# Side-chain swaps in a nanobody against a response regulatory domain-containing protein

The target is a response regulatory domain-containing protein: MRIVLAEDNDILRKSLSFFLESKGYNVDQFSDGKDALGAIKNNSYDLILTDINMPGISGMEITQYVRQTLNLDIPVIILTSSGVEQTELDSFDIGANEFIAKPVSPAVLLVRINKLLNVRA

The starting binder is a nanobody, numbered straight along its chain: QLQLVESGGGLVQPGGSLRLSCEASGFTVSGAYMYWYRQAPGKQRELVAFIIGEDPTDYADSVKGRFTISRDNAKNTVYLQMNSLRPEDTAIYYCVTLQEERSGNIAYWGKGTPVTVSS

This is the structural model for those sequences.
Amino acid sequence: MRIVLAEDNDILRKSLSFFLESKGYNVDQFSDGKDALGAIKNNSYDLILTDINMPGISGMEITQYVRQTLNLDIPVIILTSSGVEQTELDSFDIGANEFIAKPVSPAVLLVRINKLLNVRA
Amino acid sequence: QLQLVESGGGLVQPGGSLRLSCEASGFTVSGAYMYWYRQAPGKQRELVAFIIGEDPTDYADSVKGRFTISRDNAKNTVYLQMNSLRPEDTAIYYCVTLQEERSGNIAYWGKGTPVTVSS
């Protein structure tokens, strides 16, 4: 299972990647959304995990591009700021599968990833 | 207002043990991103251990089996138990947390506590 992780904070990105790899996932890390999107265009991934707020291309824009331009059904989890815009994001029909408020509980993250990937089995 | 105060560093012989403490104020360590980093002379800061929420602790390969990170939520404190210390563990050890800010997650670093492992 290959995961795209797009997160501009180096400490958070590396610790999340380390956690997911310890659970048997292959994680490709990106510090900006443009590089993440480039990788999505050129490779087969099983899940996209992206921060909502990044300079340049946001997690929202990545999701829209993946759904609307690439027409891909890859599961997308967006990491949001604490509680803000959950209902607003749902109303915009962005196409993300899950929103998880920061700070990210690794146990919650793992449960959500397993749920989304089991559905694809 | 947010503050991280490390303590417990010092001079210790090879094979010895130290317990570092990081007392937090201005936020709660429960559910927070909590890390120990270290910086040896002439080297980059490197991750040593982390605890996020209650479940995952993890460690750099160089310290696995020797170091243990833990948390006491009642004291709002994170610990690093360092056993079987080696000269290469000599470094300044930093407690680090990530806090959500308007521009994303921002790292807050303690002042560090020096550890010297030497005979």

Every structure and effect on binding described here is a computed prediction, and none has been measured.

## Mutant 1: E100I

Does the E100I mutant outperform the starting design at binding?

No, they are predicted to perform alike, so the starting design stays. In the binder's CDR3 loop, E100 lies against target S81 and S82 and hydrogen-bonds to S82. Isoleucine gives up that bonding and rests on target K102 and P103 instead, apparently an even trade.

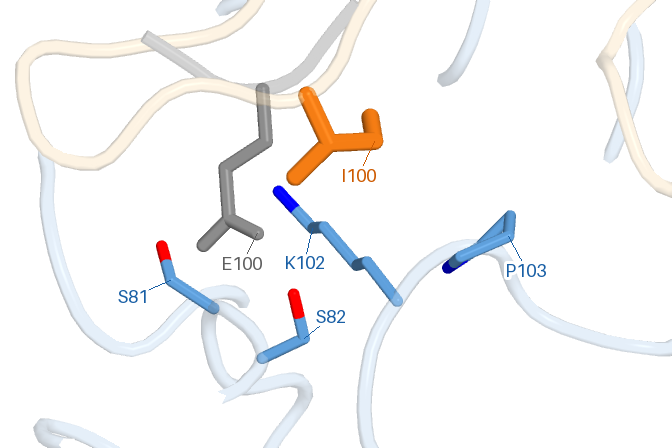
E100I, with the old side chain in gray, the new one in orange, and target S81, S82, K102 and P103 in blue. Only one of the repeated predictions is pictured each time, with dashes for its possible hydrogen bonds; the discussion ignores those that don't recur across predictions.

## Mutant 2: V96F

Should I expect V96F to boost binding?

No, expect a steep decline, and the swap is dropped. V96, at the base of CDR3, only grazes I11 on a target helix. With phenylalanine there, the binder cannot be placed reliably on the target, perhaps because the ring needs more room than the site offers.

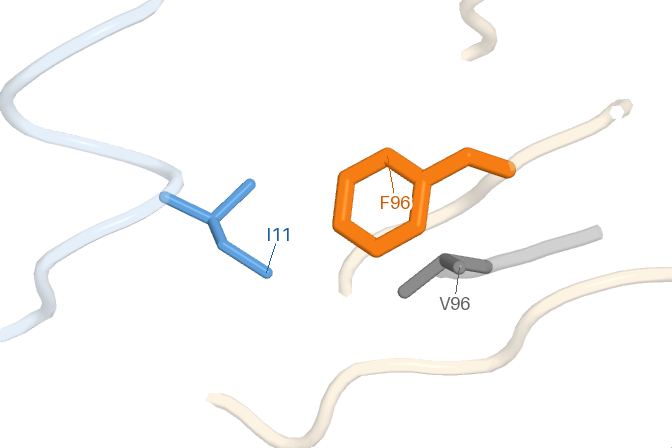
V96F beside target I11.

## Mutant 3: Y33P

What happens to affinity when Y33P is introduced into the binder?

Predicted affinity falls sharply, so Y33 stays. This CDR1 tyrosine nestles against target L12, P103 and V104 and hydrogen-bonds to the V104 backbone. The mutant has no dependable bound structure. Proline removes the aromatic ring and constrains the backbone, and either change could be responsible.

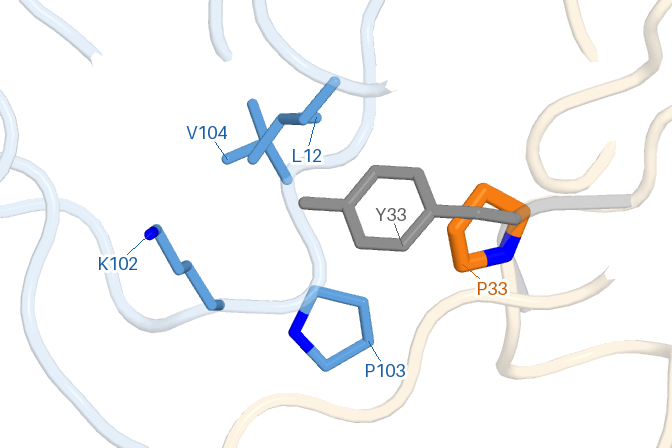
Y33P laid onto the earlier design's pose, with target L12, K102, P103 and V104.

## Mutant 4: F50Y

How does F50Y change affinity for the target?

It is predicted to lower it, and F50 is kept. In CDR2, F50 sits against S15 and F18 of a target helix, whereas the tyrosine mutant's placement is uncertain. Tyrosine adds only a hydroxyl, which suggests that this spot lacks either the space or a partner for a polar group.

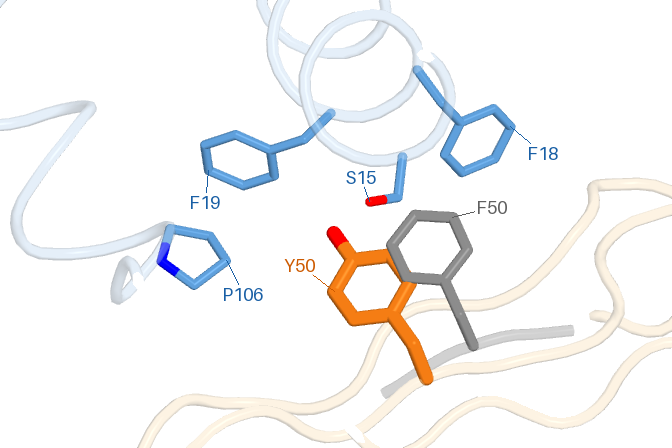
F50Y among target S15, F18, F19 and P106.

## Mutant 5: E100F

What is the impact of E100F on binding strength?

Predicted binding strength increases, making this the best design so far. In place of glutamate's contacts with target S81 and S82, phenylalanine reaches target L12, K102 and P103, while its backbone hydrogen-bonds to that of S82. The ring probably suits the nonpolar surface formed by leucine, proline and the lysine's carbon chain.

Nearby, binder R102 gains hydrogen bonds to target N53 and G83, and binder N105 to target E7, so a better-seated CDR3 may contribute.

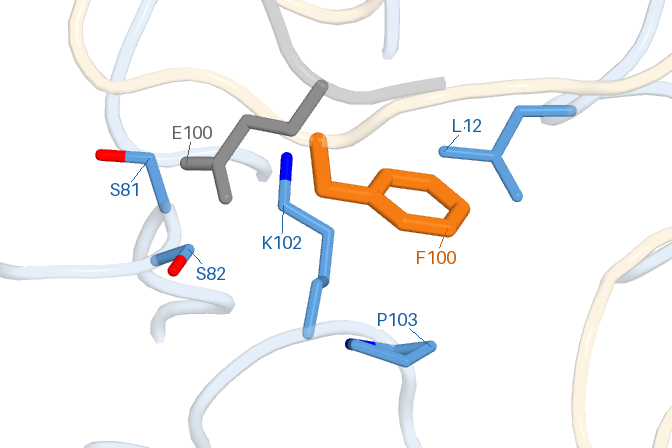
E100F with target L12, S81, S82, K102 and P103.

## Mutant 6: F100L

Might the F100L mutant be expected to bind more poorly?

Yes, poorer binding is expected, so F100 stays. Leucine still meets target K102 and P103 and picks up S81, but loses L12 and the backbone bond to S82. Binder R102 also lets go of target G83. Like isoleucine earlier, leucine seems too small to span the patch that the ring covers.

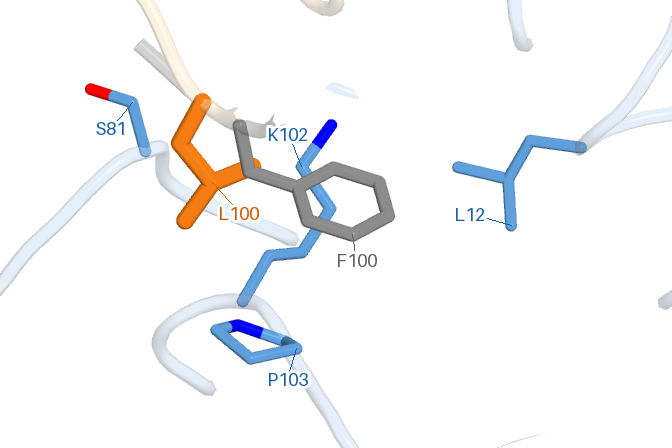
F100L with target L12, S81, K102 and P103.

## Mutant 7: P56F

Does the P56F mutant outperform the best design so far?

Yes, it is predicted to bind better, and P56F is carried forward alongside E100F. In the design being edited, P56 of CDR2 has no consistent hold on the target. Phenylalanine reaches F19 and S22 on the target helix, and this added surface, including contact between aromatic residues, plausibly outweighs the contact lost between binder D58 and target F18.

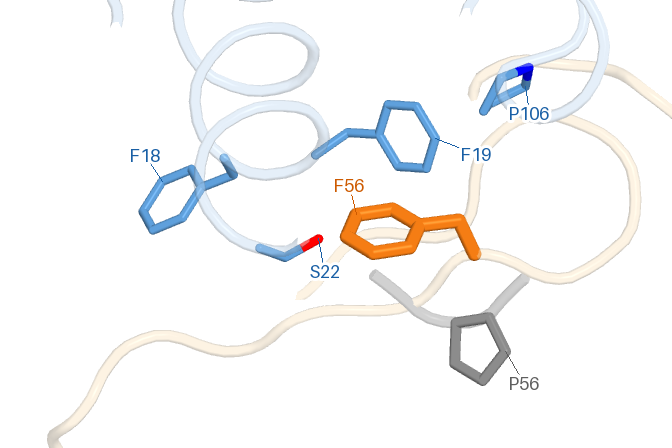
P56F near target F18, F19, S22 and P106.

## Mutant 8: Y33R

Should I expect Y33R to boost binding?

No, expect a large decline, and the swap is set aside. Y33 leans on target L12 and P103 and hydrogen-bonds to the V104 backbone, while the arginine mutant yields no trustworthy arrangement. A flexible, charged side chain is probably a poor substitute for a ring on this largely nonpolar patch.

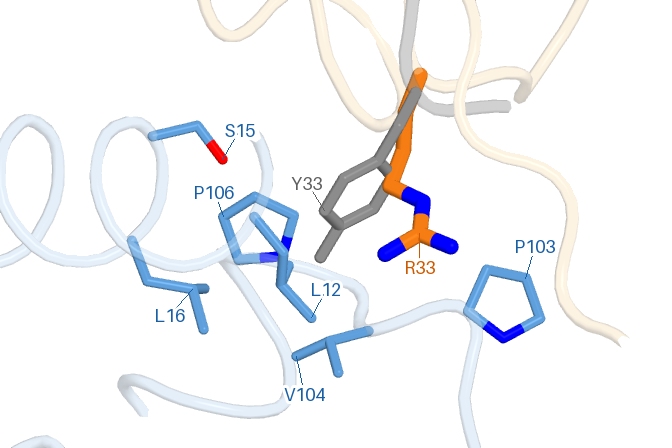
Y33R with target L12, S15, L16, P103, V104 and P106.

## Mutant 9: L98P

What happens to affinity when the binder takes on L98P?

Computed affinity falls a long way, so L98 remains. This CDR3 leucine makes hydrophobic contact with I11 and L12 of the target helix. With proline, it is unclear how the binder would sit. Proline has less reach and no backbone NH, so it may both uncover that patch and distort the loop.

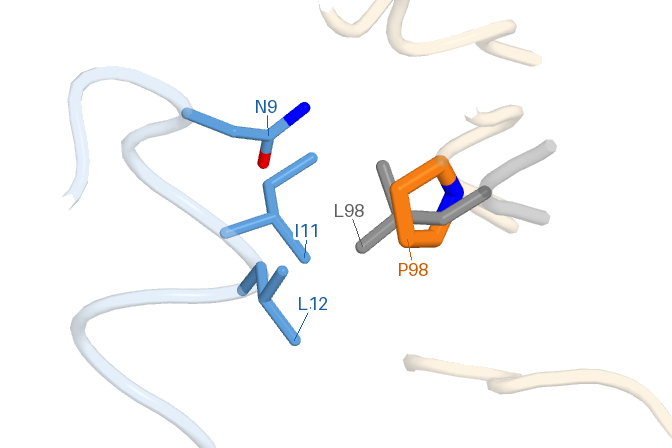
L98P beside target N9, I11 and L12.

## Mutant 10: I52Y

How does I52Y change affinity for the target?

It is predicted to lower it greatly, and I52 is retained. In CDR2, I52 rests on target P106, and tyrosine extends that contact to P103 and S105.

The neighbours shift, however. Binder Y33 leaves target L12 and P103 for V104 and P106, and target F18 loses binder F50 while regaining D58. The larger ring seems to gain its own contacts by displacing more valuable ones.

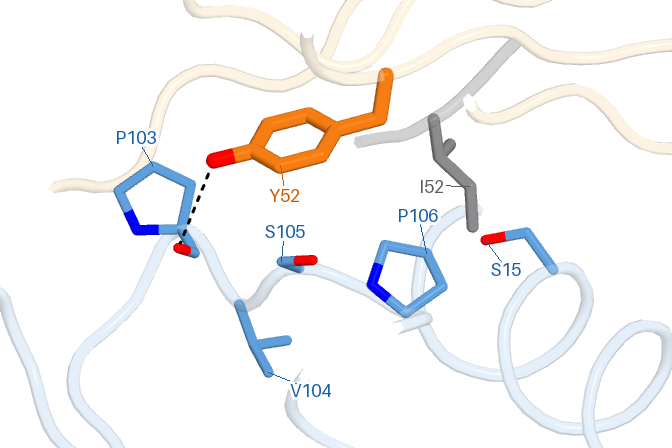
I52Y with target S15, P103, V104, S105 and P106.

## Mutant 11: F100L

Might F100L be expected to weaken binding now that the binder carries F56?

Yes, much poorer binding is expected, and F100 again stays. The ring lies against target L12, K102 and P103, with a backbone bond to S82, and this time the leucine mutant has no reliable placement. The direction matches the earlier result, though the contacts do not explain the larger penalty.

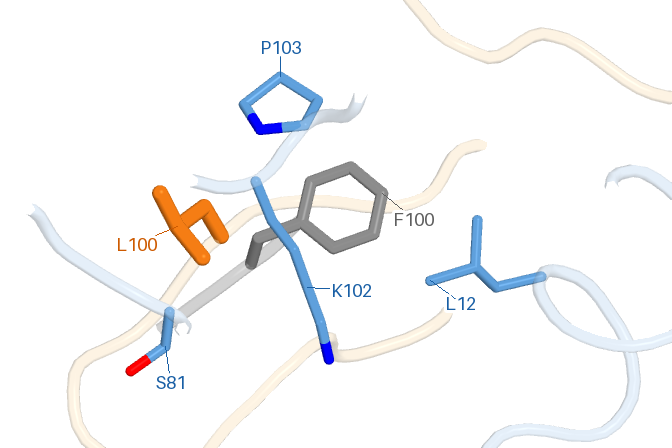
F100L in the design carrying F56, with target L12, S81, K102 and P103.

## Mutant 12: D58G

What impact does D58G have on binding strength?

Modelled binding strength increases, and D58G joins the best design so far. D58 in CDR2 only skims target F18, and glycine makes no lasting contact, so direct contacts do not explain the gain. Removing a charge beside a hydrophobic residue might help, as might a more flexible backbone.

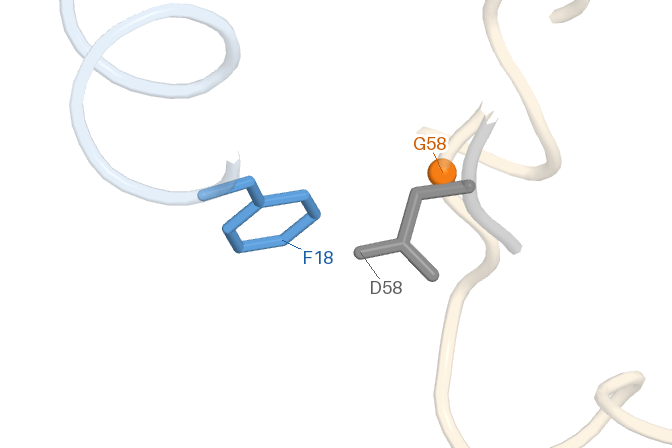
D58G beside target F18.

## Mutant 13: F56N

Does the F56N mutant outperform the best design so far?

No, it is predicted to underperform, so F56 is kept. The ring at this stage touches target F19, S22 and P106. Asparagine holds F19 and P106 but loses S22, and a new contact between binder I52 and target S15 does not compensate. The site appears to prefer a broad nonpolar side chain to a small polar one.

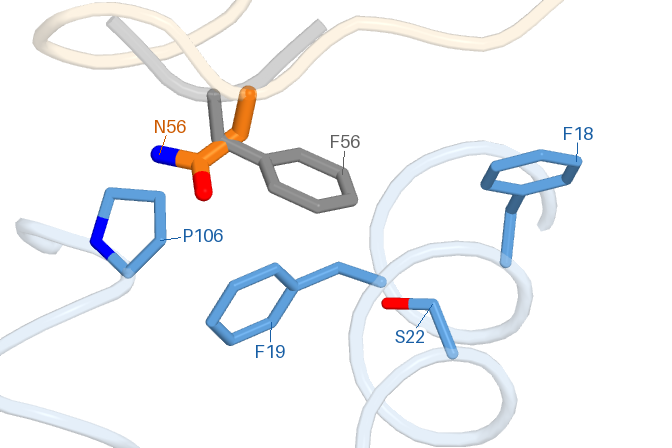
F56N near target F18, F19, S22 and P106.

## Mutant 14: Y59L

Should I expect Y59L to boost binding?

No, expect essentially no change, and the swap is not adopted. Tyrosine and leucine at this CDR2 position both make only glancing contact with target F18, so neither is likely to contribute much.

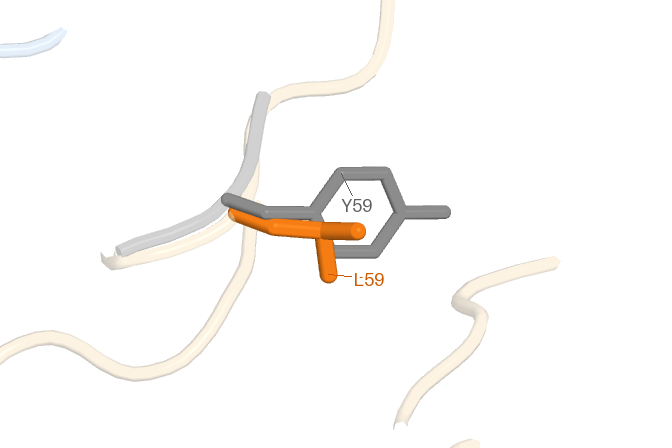
Y59L, with no target residue close enough to be drawn.

## Mutant 15: R102L

What happens to affinity when R102L is introduced into the binder?

Predicted affinity holds steady, and R102 stays. This CDR3 arginine hydrogen-bonds to the backbone of target G83, whereas leucine just brushes target N53, S81 and S82. Binder F56 also slips off target P106. Neither lost contact seems essential, and water may readily replace the hydrogen bond to the target loop.

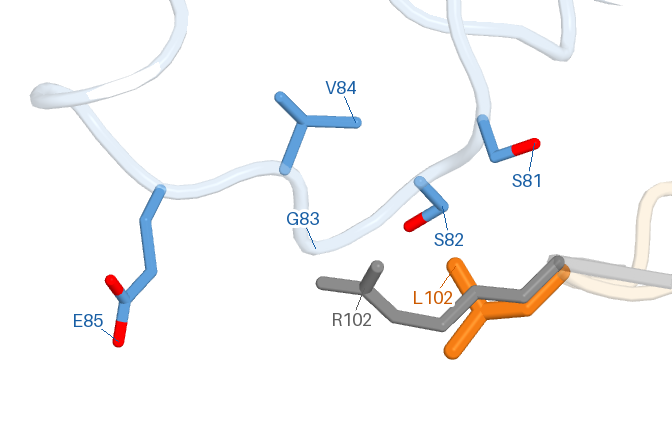
R102L with target S81, S82, G83, V84 and E85.

## Mutant 16: G31Y

How does G31Y change affinity for the target?

It leaves predicted affinity about the same, so G31 remains. The CDR1 glycine lies at the fringe of target P103, and tyrosine finds no stable partner, while binder R102 loses its bond to target G83. An added ring apparently offers little without a surface to settle against.

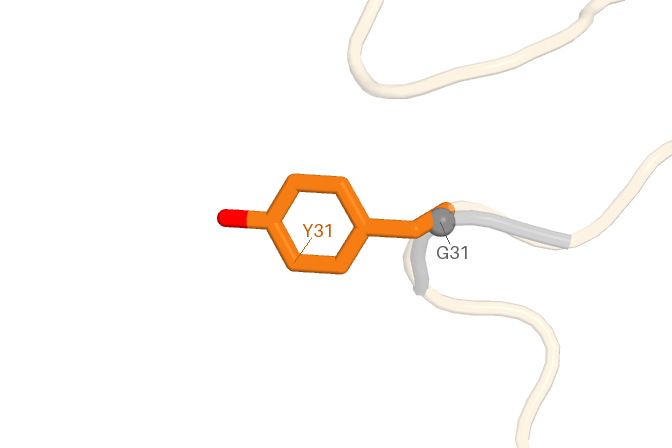
G31Y, with no target residue near enough to appear.

## Mutant 17: Y33F

What is the impact of Y33F on binding strength?

Computed binding strength is essentially unaffected, and Y33 is retained. Phenylalanine keeps the contacts with target L12, P103 and V104 but loses the hydrogen bond to the V104 backbone, and binder F56 loses target P106. Set beside the proline and arginine mutants, this suggests that the ring matters much more than its hydroxyl.

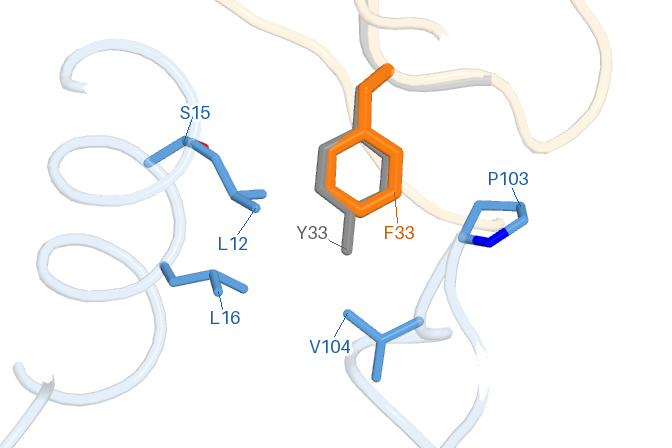
Y33F among target L12, S15, L16, P103 and V104.

## Mutant 18: E101D

Might the E101D mutant be expected to bind more poorly?

No, predicted binding is similar, and the swap is left out. Either acidic side chain at this CDR3 position scarcely reaches target S81. Binder F56 loses target P106 and binder R102 loses its bond to target G83, again suggesting that these contacts are dispensable.

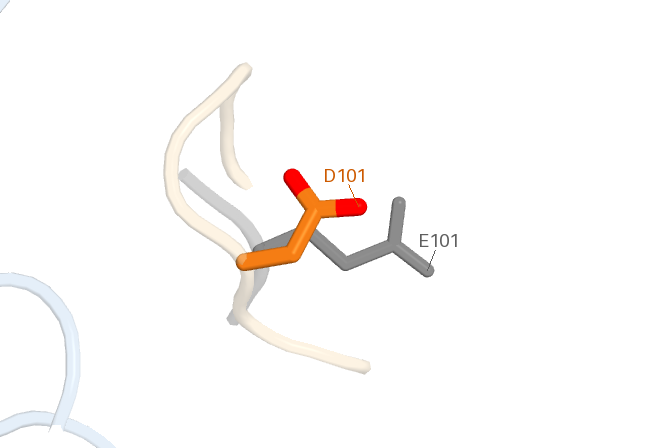
E101D, with no target residue within drawing range.

## The best design and what this target wants

The best design overall combines P56F, D58G and E100F, and is predicted to bind far better than the starting design: QLQLVESGGGLVQPGGSLRLSCEASGFTVSGAYMYWYRQAPGKQRELVAFIIGEDFTGYADSVKGRFTISRDNAKNTVYLQMNSLRPEDTAIYYCVTLQFERSGNIAYWGKGTPVTVSS

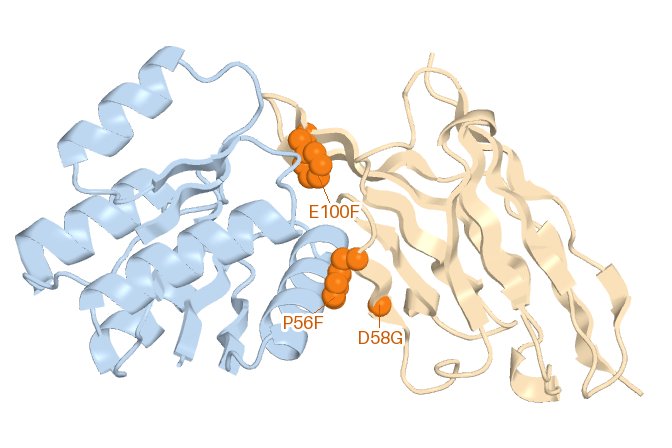
The whole final complex, with the target in pale blue, the binder in pale orange, and the P56F, D58G and E100F sites as orange spheres.

The predictions favor a binder that covers the mostly nonpolar surface formed by target I11, L12, F18 and F19 and the neighbouring stretch from K102 to P106. Aromatic rings fare best among the residues tried at binder positions 33, 56 and 100. Tyrosine or phenylalanine suits 33, against target L12, P103 and V104. Phenylalanine suits both 56, against target F19 and S22, and 100, where it bridges target L12, K102 and P103.

Around them, the predictions favor keeping binder F50, I52 and L98 as hydrophobic contacts, and prefer glycine to aspartate at 58. Binder Y35 and Y37 also cover target I11, Y35 hydrogen-bonds to target S15, and binder N105 hydrogen-bonds to target E7, N9, D51 and K102, although no mutant tests their importance.

The swaps tried at binder positions 31, 59, 101 and 102 make little predicted difference. What the predictions disfavor is proline at 33 or 98, arginine at 33, a bulky ring at 52 or 96, an added hydroxyl at 50, and smaller side chains in place of the rings at 56 and 100.